The target is an SseB protein N-terminal domain-containing protein from an uncultured bacterium.

Target sequence: MTKLDEVIAHAYASQGKQEDVNQVYLTLLRSSLFFPTKREMLPNDDEPFRPLYASIDGRYFMLVFDTLERLTEWAGEQFLHMGYVELLGSDLIKGIGENVFLVLNQGVPFYKEFSPDEIKHLKKIVARTDQLRDIP

Starting nanobody, numbered sequentially: QVQLQESGGGLVQAGGSLRLSCAASAAVISKYNMGWYRQAPGKERAAAAAAYVDGDTAAADSVKGRFTISRDNAKNTVYLQMNSLKPEDTAVYYCAAAKDSSDYTVYWGQGTQVTVSS

Predicted starting complex, target first:
Amino acid sequence: MTKLDEVIAHAYASQGKQEDVNQVYLTLLRSSLFFPTKREMLPNDDEPFRPLYASIDGRYFMLVFDTLERLTEWAGEQFLHMGYVELLGSDLIKGIGENVFLVLNQGVPFYKEFSPDEIKHLKKIVARTDQLRDIP
Amino acid sequence: QVQLQESGGGLVQAGGSLRLSCAASAAVISKYNMGWYRQAPGKERAAAAAAYVDGDTAAADSVKGRFTISRDNAKNTVYLQMNSLKPEDTAVYYCAAAKDSSDYTVYWGQGTQVTVSS
Repeated sequence: MTKLDEVIAHAYASQGKQEDVNQVYLTLLRSSLFFPTKREMLPNDDEPFRPLYASIDGRYFMLVFDTLERLTEWAGEQFLHMGYVELLGSDLIKGIGENVFLVLNQGVPFYKEFSPDEIKHLKKIVARTDQLRDIP
Repeated sequence: QVQLQESGGGLVQAGGSLRLSCAASAAVISKYNMGWYRQAPGKERAAAAAAYVDGDTAAADSVKGRFTISRDNAKNTVYLQMNSLKPEDTAVYYCAAAKDSSDYTVYWGQGTQVTVSS
């Protein structure tokens, strides 16, 4: 059980009580997250990170995992054909595009899909936290 | 097109070490992402470690810090150094090779048995 598994399981048990959902958000932002990329498409200063997206009916889904082992289990035999990036959750949220669904730990019982509205909310939390760090 | 032959498996006591070797023929491994997969009894084959063409390496969390993948392009060979072995590391270990292309082909060795006793 990872820390994200614990807080997600707790939020499910409370049927989405807001304080438990908030713990999922904060834990996500504090976690190292792994996501698949093409090997030849690494992030750089001129072009932000380029995760692999799934497109379904005009909606974009980005897969992320809280451990590399979970990513390799999802990728299976195809793992050798892909790259990955490890990134702090707060940094991922800053860089993720608009209108993207974020899918955490697909294939794991405690997976969670984050909607574009939830991602917008997470971006606001990150921005507020950065402002607090800048206060003398 | 790529032929892979593993060696170095065997029986070892928990806490021990083994070094697996994978000799490649019919291809130059410097052009391939190389990996070690393992299949434990009753489980699907899973990635344990990878060494990419660009020099990056990866290891599954269950083996991180204990297993080290390395390659010797001059000998056309890839290695898996396995330290602090546990009974749960018991599996058939497969060498694998794949290009950084979208052809989806993975070339496999025949596998070598590693058995870790209590």

Every structure and effect here comes from a structure prediction model and its scoring of the interface, with nothing measured in the lab.

## Trial 1: Y52W

The replacement Y52W, in CDR2, is predicted to be beneficial. The model cannot reliably place the starting nanobody, but W52 now rests against target R39, F79 and Y84 and hydrogen-bonds to the backbone of M82. Tryptophan's broader ring may span this patch better than tyrosine's. This variant becomes the baseline.

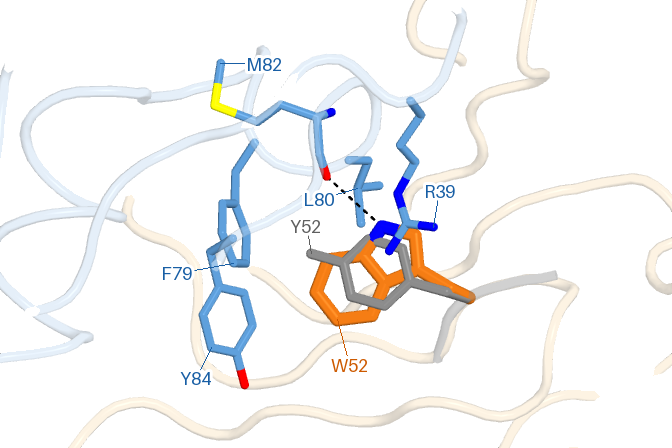
Y52W is shown with the old side chain in gray, the new one in orange, and target R39, F79, L80, M82 and Y84 in blue. The close-ups each come from a single predicted structure, whose polar contacts are dashed; the text goes by what most predictions agree on, which may be fewer bonds.

## Trial 2: CDR2 and CDR3

With D54L and A58G in CDR2 and D100I and S101F in CDR3, the modelled interface deteriorates sharply, leaving no dependable placement. In the baseline, which stays, D54 forms a salt bridge with target R39 and A58 lies against target Y84. Binder D100 and S101 only graze target R39 and E40, respectively. Removing negative charge near the arginine is a plausible cause, though no replacement is isolated.

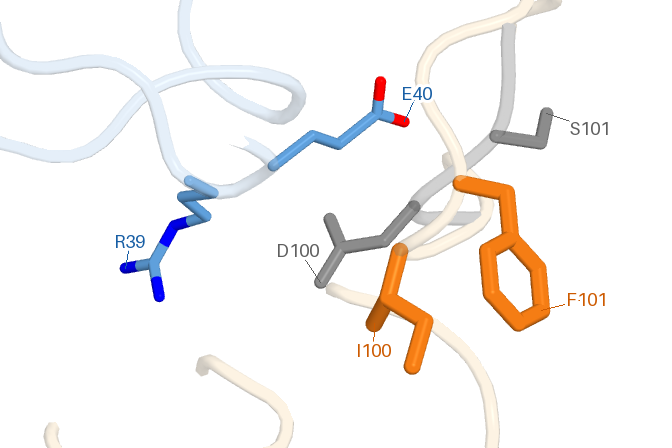
D100I and S101F are overlaid on the baseline pose beside target R39 and E40.

## Trial 3: All three loops

Combining G35Y in CDR1, D54N in CDR2, and A96G and Y104E in CDR3 is far inferior by the score, so the baseline stands. The variant cannot be placed with confidence. Asparagine lacks the charge that pairs D54 with target R39, and tyrosine may not fit where G35 skims target L80. Changes at A96, also near L80, or Y104, whose backbone bonds to target Q78 and H81, could contribute.

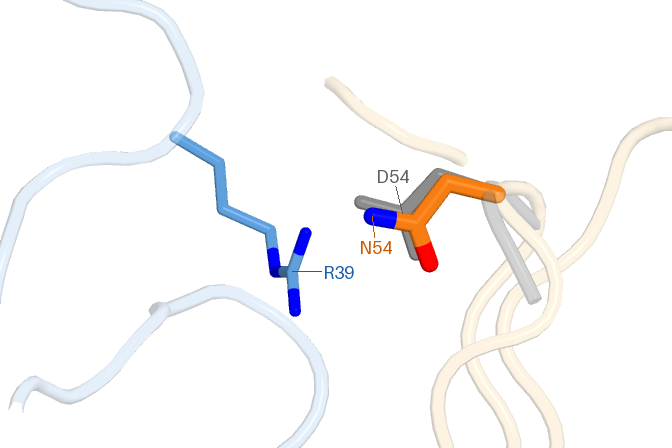
D54N is superimposed on the baseline pose next to target R39.

## Trial 4: W52Q and A97K

W52Q in CDR2 with A97K in CDR3 makes the nanobody much less likely to bind, by the model, and neither is kept. No convincing complex emerges. Glutamine removes the ring that covers target R39, F79 and Y84, while lysine brings bulk and charge where A97 lightly meets target L80. Either could be responsible.

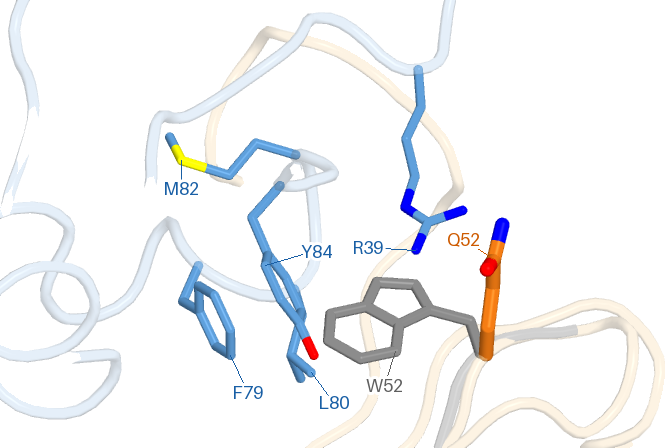
W52Q is laid onto the baseline pose among target R39, F79, L80, M82 and Y84.

## Trial 5: W52F and A58Y

The modelled interface improves with W52F and A58Y, both in CDR2, and the pair enters the baseline. F52 retains target R39 and F79 and picks up L80, giving up Y84 and the hydrogen bond to M82. Where A58 met target Y84, Y58 reaches target L68, T72 and F79 and hydrogen-bonds to T72. This wider coverage may outweigh the losses, which include hydrogen bonds from binder D61 and S62 to target E69.

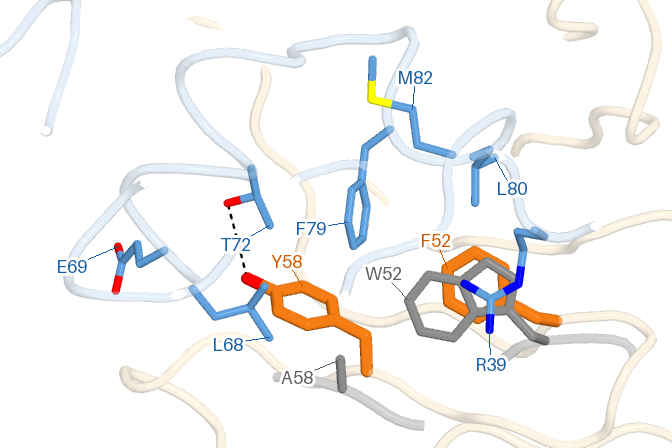
W52F and A58Y appear with target R39, L68, E69, T72, F79, L80 and M82.

## Trial 6: V28T and F52W

V28T in CDR1 with F52W in CDR2 is predicted to be neutral, leaving the baseline unchanged. Binder position 28 has no lasting target contact with either side chain. W52 exchanges phenylalanine's packing against target L80 for hydrogen bonds to the backbone of L80 and M82. At target E77, binder V106 gains packing and W108 a hydrogen bond, while binder R45 loses its salt bridge. These trades appear to cancel.

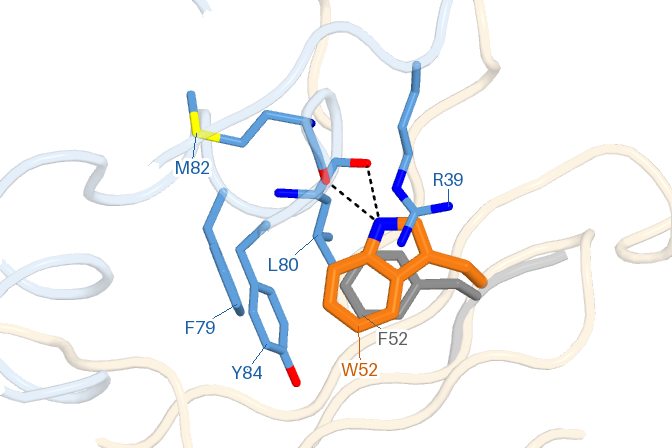
F52W is drawn with target R39, F79, L80, M82 and Y84.

## Trial 7: F52W alone

On its own, F52W is about equal by the score, so the baseline keeps F52. Both rings lie against target R39 and F79, and tryptophan again swaps packing against target L80 for backbone bonds to L80 and M82. The two residues seem interchangeable here: added hydrogen bonds need not yield a net gain.

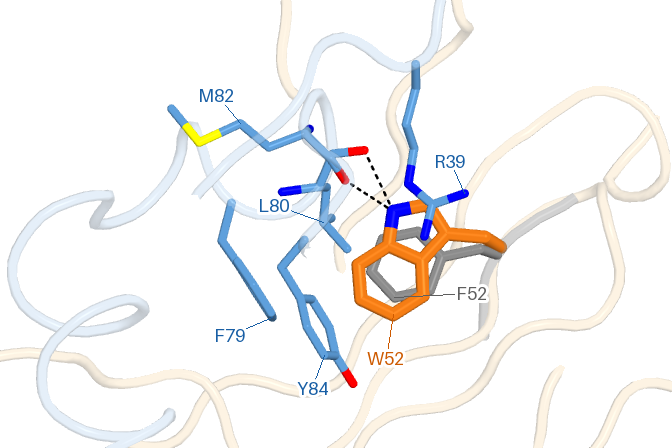
The single replacement F52W is seen among target R39, F79, L80, M82 and Y84.

## Trial 8: K99L and D100N

The CDR3 replacements K99L and D100N leave the modelled interface essentially unchanged and are not adopted. Binder position 99 hydrogen-bonds to target H81 through its backbone, which leucine supplies as well as lysine. D100 only brushes target R39, L80 and H81, and N100 still brushes the first two. Neither side chain seems to carry much of the interface.

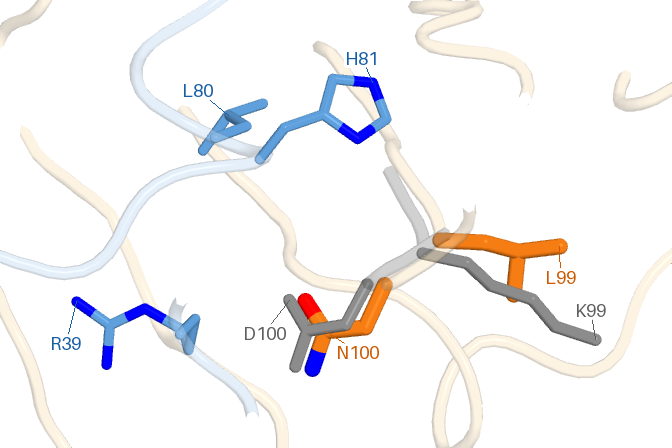
K99L and D100N are shown near target R39, L80 and H81.

## Trial 9: Across the CDRs

A variant with V28T and M34L in CDR1, F52W in CDR2 and S102D in CDR3 is superior by the score, and all four join the baseline. V28T and F52W were neutral together, which points to M34L, S102D or the combination.

The local contacts do not explain the gain. L34, like M34, scarcely reaches target L80, and D102 puts a negative charge near target E40, where serine had no steady contact. The benefit may be indirect: the backbone of binder D103 gains a hydrogen bond to target H81, and binder D61 no longer sits near the like charge of target E69. Binder V106 and W108 also engage target E77, but they did so in trial 6 without a net benefit.

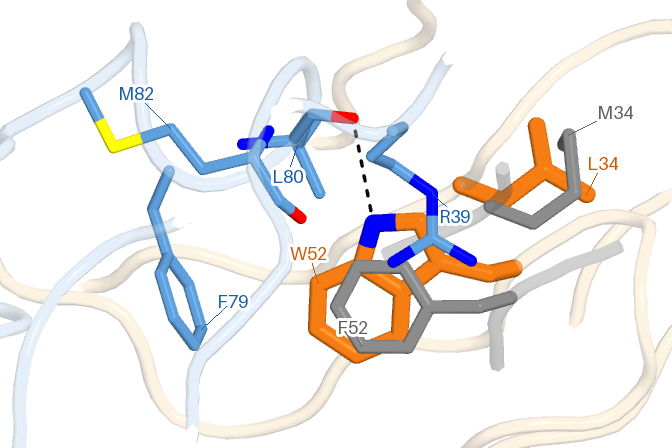
F52W and M34L are pictured with target R39, F79, L80 and M82.

## Trial 10: D56Y and Y58R

Together, the CDR2 replacements D56Y and Y58R are predicted to be strongly deleterious and are dropped. The model no longer settles on an arrangement. D56Y removes a salt bridge to target R39, while Y58R substitutes a flexible, charged side chain for the ring lying against target L68, T72 and F79. Both probably mismatch their surroundings.

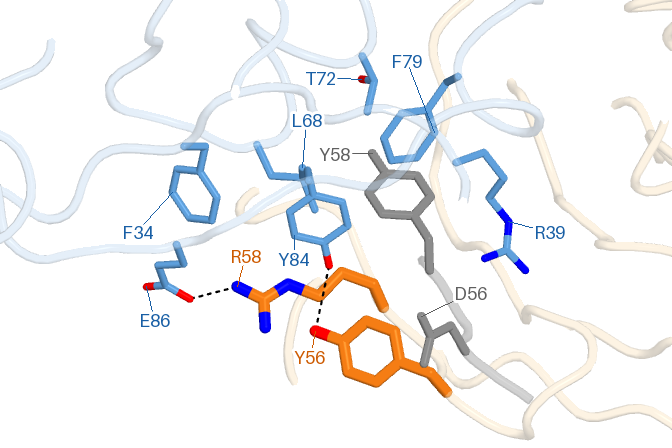
D56Y and Y58R are displayed with target residues including R39, L68, T72, F79 and Y84.

## Trial 11: Aspartates and tyrosines

The modelled interface deteriorates with D54Q, D56Q and Y58F in CDR2 plus Y104D in CDR3, and the baseline holds. The glutamines hydrogen-bond to target R39 in place of the salt bridges, and Q56 adds packing against target Y84. F58 keeps tyrosine's packing partners, and D104 keeps the backbone bond to target Q78.

Lost charge pairing is therefore the likeliest explanation, although binder W52 also loses its bond to target L80, and binder V106 its contact with target E77.

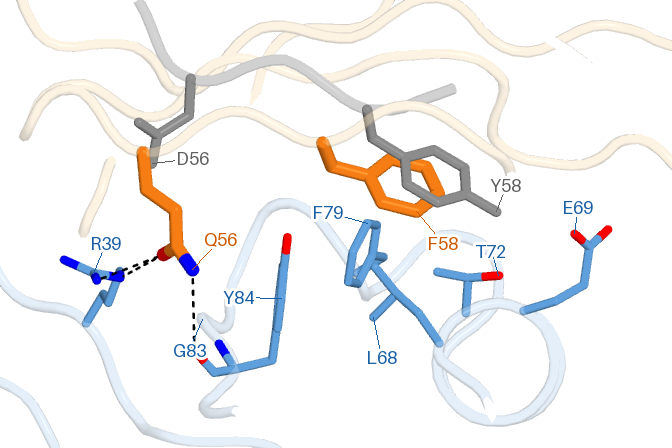
Y58F and D56Q appear alongside target R39, L68, E69, T72, F79, G83 and Y84.

## Trial 12: G35K

With G35K alone, in CDR1, the nanobody is far less likely to bind, by the model, so the baseline retains glycine. G35 makes only glancing contact with target L80, yet the lysine variant has no reliable placement. There may be little room for a large side chain here, which also fits the result for the G35Y variant in trial 3.

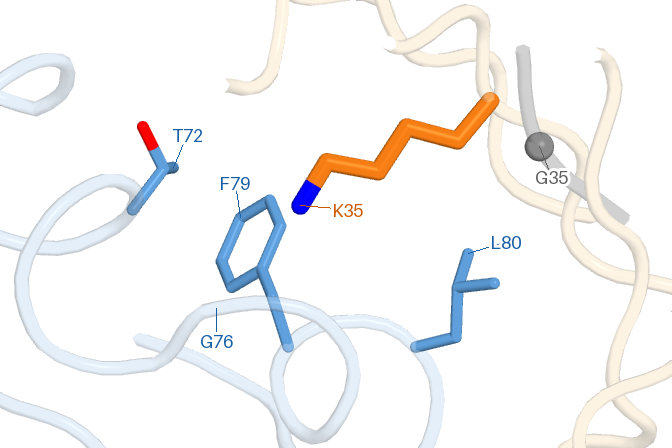
G35K is drawn with target T72, G76, F79 and L80.

## Trial 13: Along CDR3

The CDR3 set K99R, D100N, Y104L and V106L is inferior by the score and is not carried forward. Binder positions 99 and 100 remain marginal contacts. Position 104 shifts its backbone bond from target Q78 to H81 and now leans on H81. L106 extends beyond valine's partner, target E77, to Q78, L80 and H81.

Elsewhere, binder Y58 gains a hydrogen bond to target T72, and binder Y37 moves its bond from the backbone of target G76 to that of E77. Binder W52 and W108 lose their bonds to target M82 and E77, respectively. The added packing may come at the price of a less favorable overall fit.

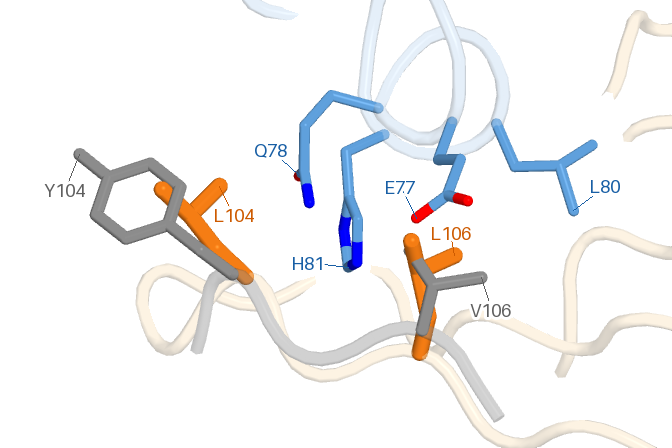
V106L and Y104L are shown beside target E77, Q78, L80 and H81.

## Trial 14: Hydrophobic and aromatic replacements

Y58L in CDR2 with D100M, D103Y and V106F in CDR3 is predicted to be highly deleterious, and the baseline remains. No trustworthy complex is produced. Leucine may cover target L68, T72 and F79 less well than Y58, and phenylalanine may crowd V106's place against target E77. The nanobody also loses negative charge at D100, near target R39, and at D103, whose backbone bonds to target H81. These effects cannot be separated.

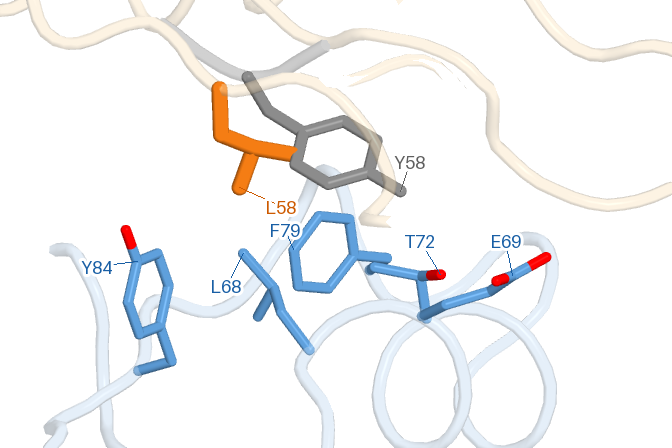
Y58L is seen with target L68, E69, T72, F79 and Y84.

## Trial 15: Position 52 and CDR3

With W52V in CDR2 and A96F, T105D and V106H in CDR3, the modelled interface deteriorates severely, and none is kept. The nanobody's position becomes uncertain. Valine lacks both tryptophan's reach across target R39 and F79 and its side-chain hydrogen-bond donor. Bulk at A96 near target L80, charge at T105 beside target H81, or histidine at V106 against target E77 may also matter.

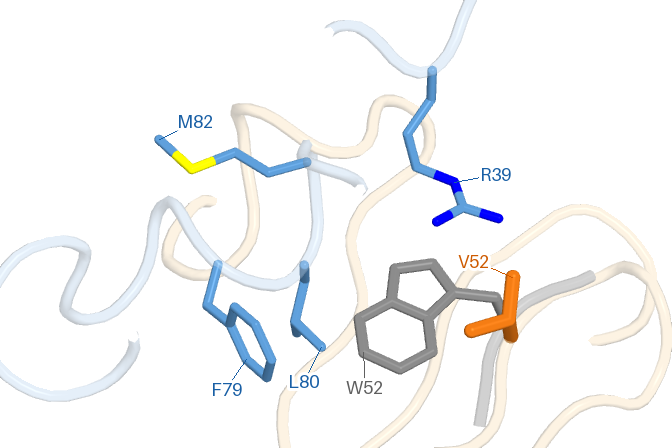
W52V is overlaid on the baseline pose with target R39, F79, L80 and M82.

## The resulting design

The best design overall comes from trial 9 and carries V28T, M34L, Y52W, A58Y and S102D. It is far superior to the start by the score, and its interface is predicted with moderate confidence.

Final sequence: QVQLQESGGGLVQAGGSLRLSCAASAATISKYNLGWYRQAPGKERAAAAAAWVDGDTYAADSVKGRFTISRDNAKNTVYLQMNSLKPEDTAVYYCAAAKDSDDYTVYWGQGTQVTVSS

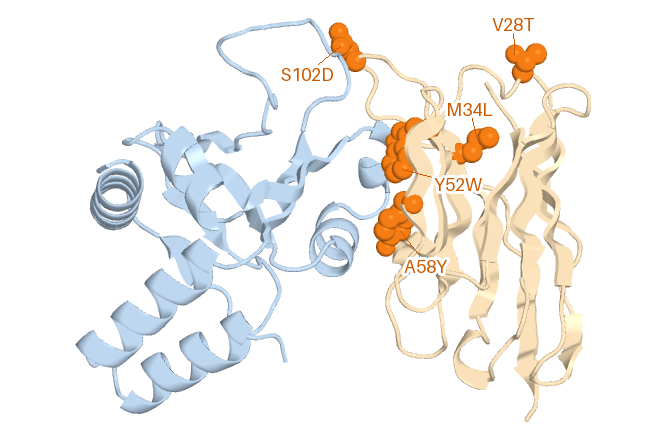
The whole final complex shows the target in pale blue and the binder in pale orange, with side chains that differ from the start as orange spheres.

## What the predictions favor

The predictions favor a CDR2 that sets aromatic rings around target F79 and negative charges around target R39. Binder position 52 suits tryptophan or phenylalanine, but the starting tyrosine shows that an aromatic ring alone is not enough. Tyrosine at 58 covers target L68, T72 and F79. Aspartates at 54 and 56 pair with R39, although their value is inferred from combined replacements.

Target G76 to H81 forms the rest of the site. Binder N33 and A98 meet L80, framework Y37 and W108 join V106 at E77, and binder residues 103 to 105 hydrogen-bond to Q78 and H81 through their backbone, so loop shape probably matters there.

The predictions favor keeping glycine at binder position 35. They disfavor lysine there and, on the less direct evidence of combined replacements, neutralizing 54 or 56, removing the rings at 52 or 58, and enlarging V106.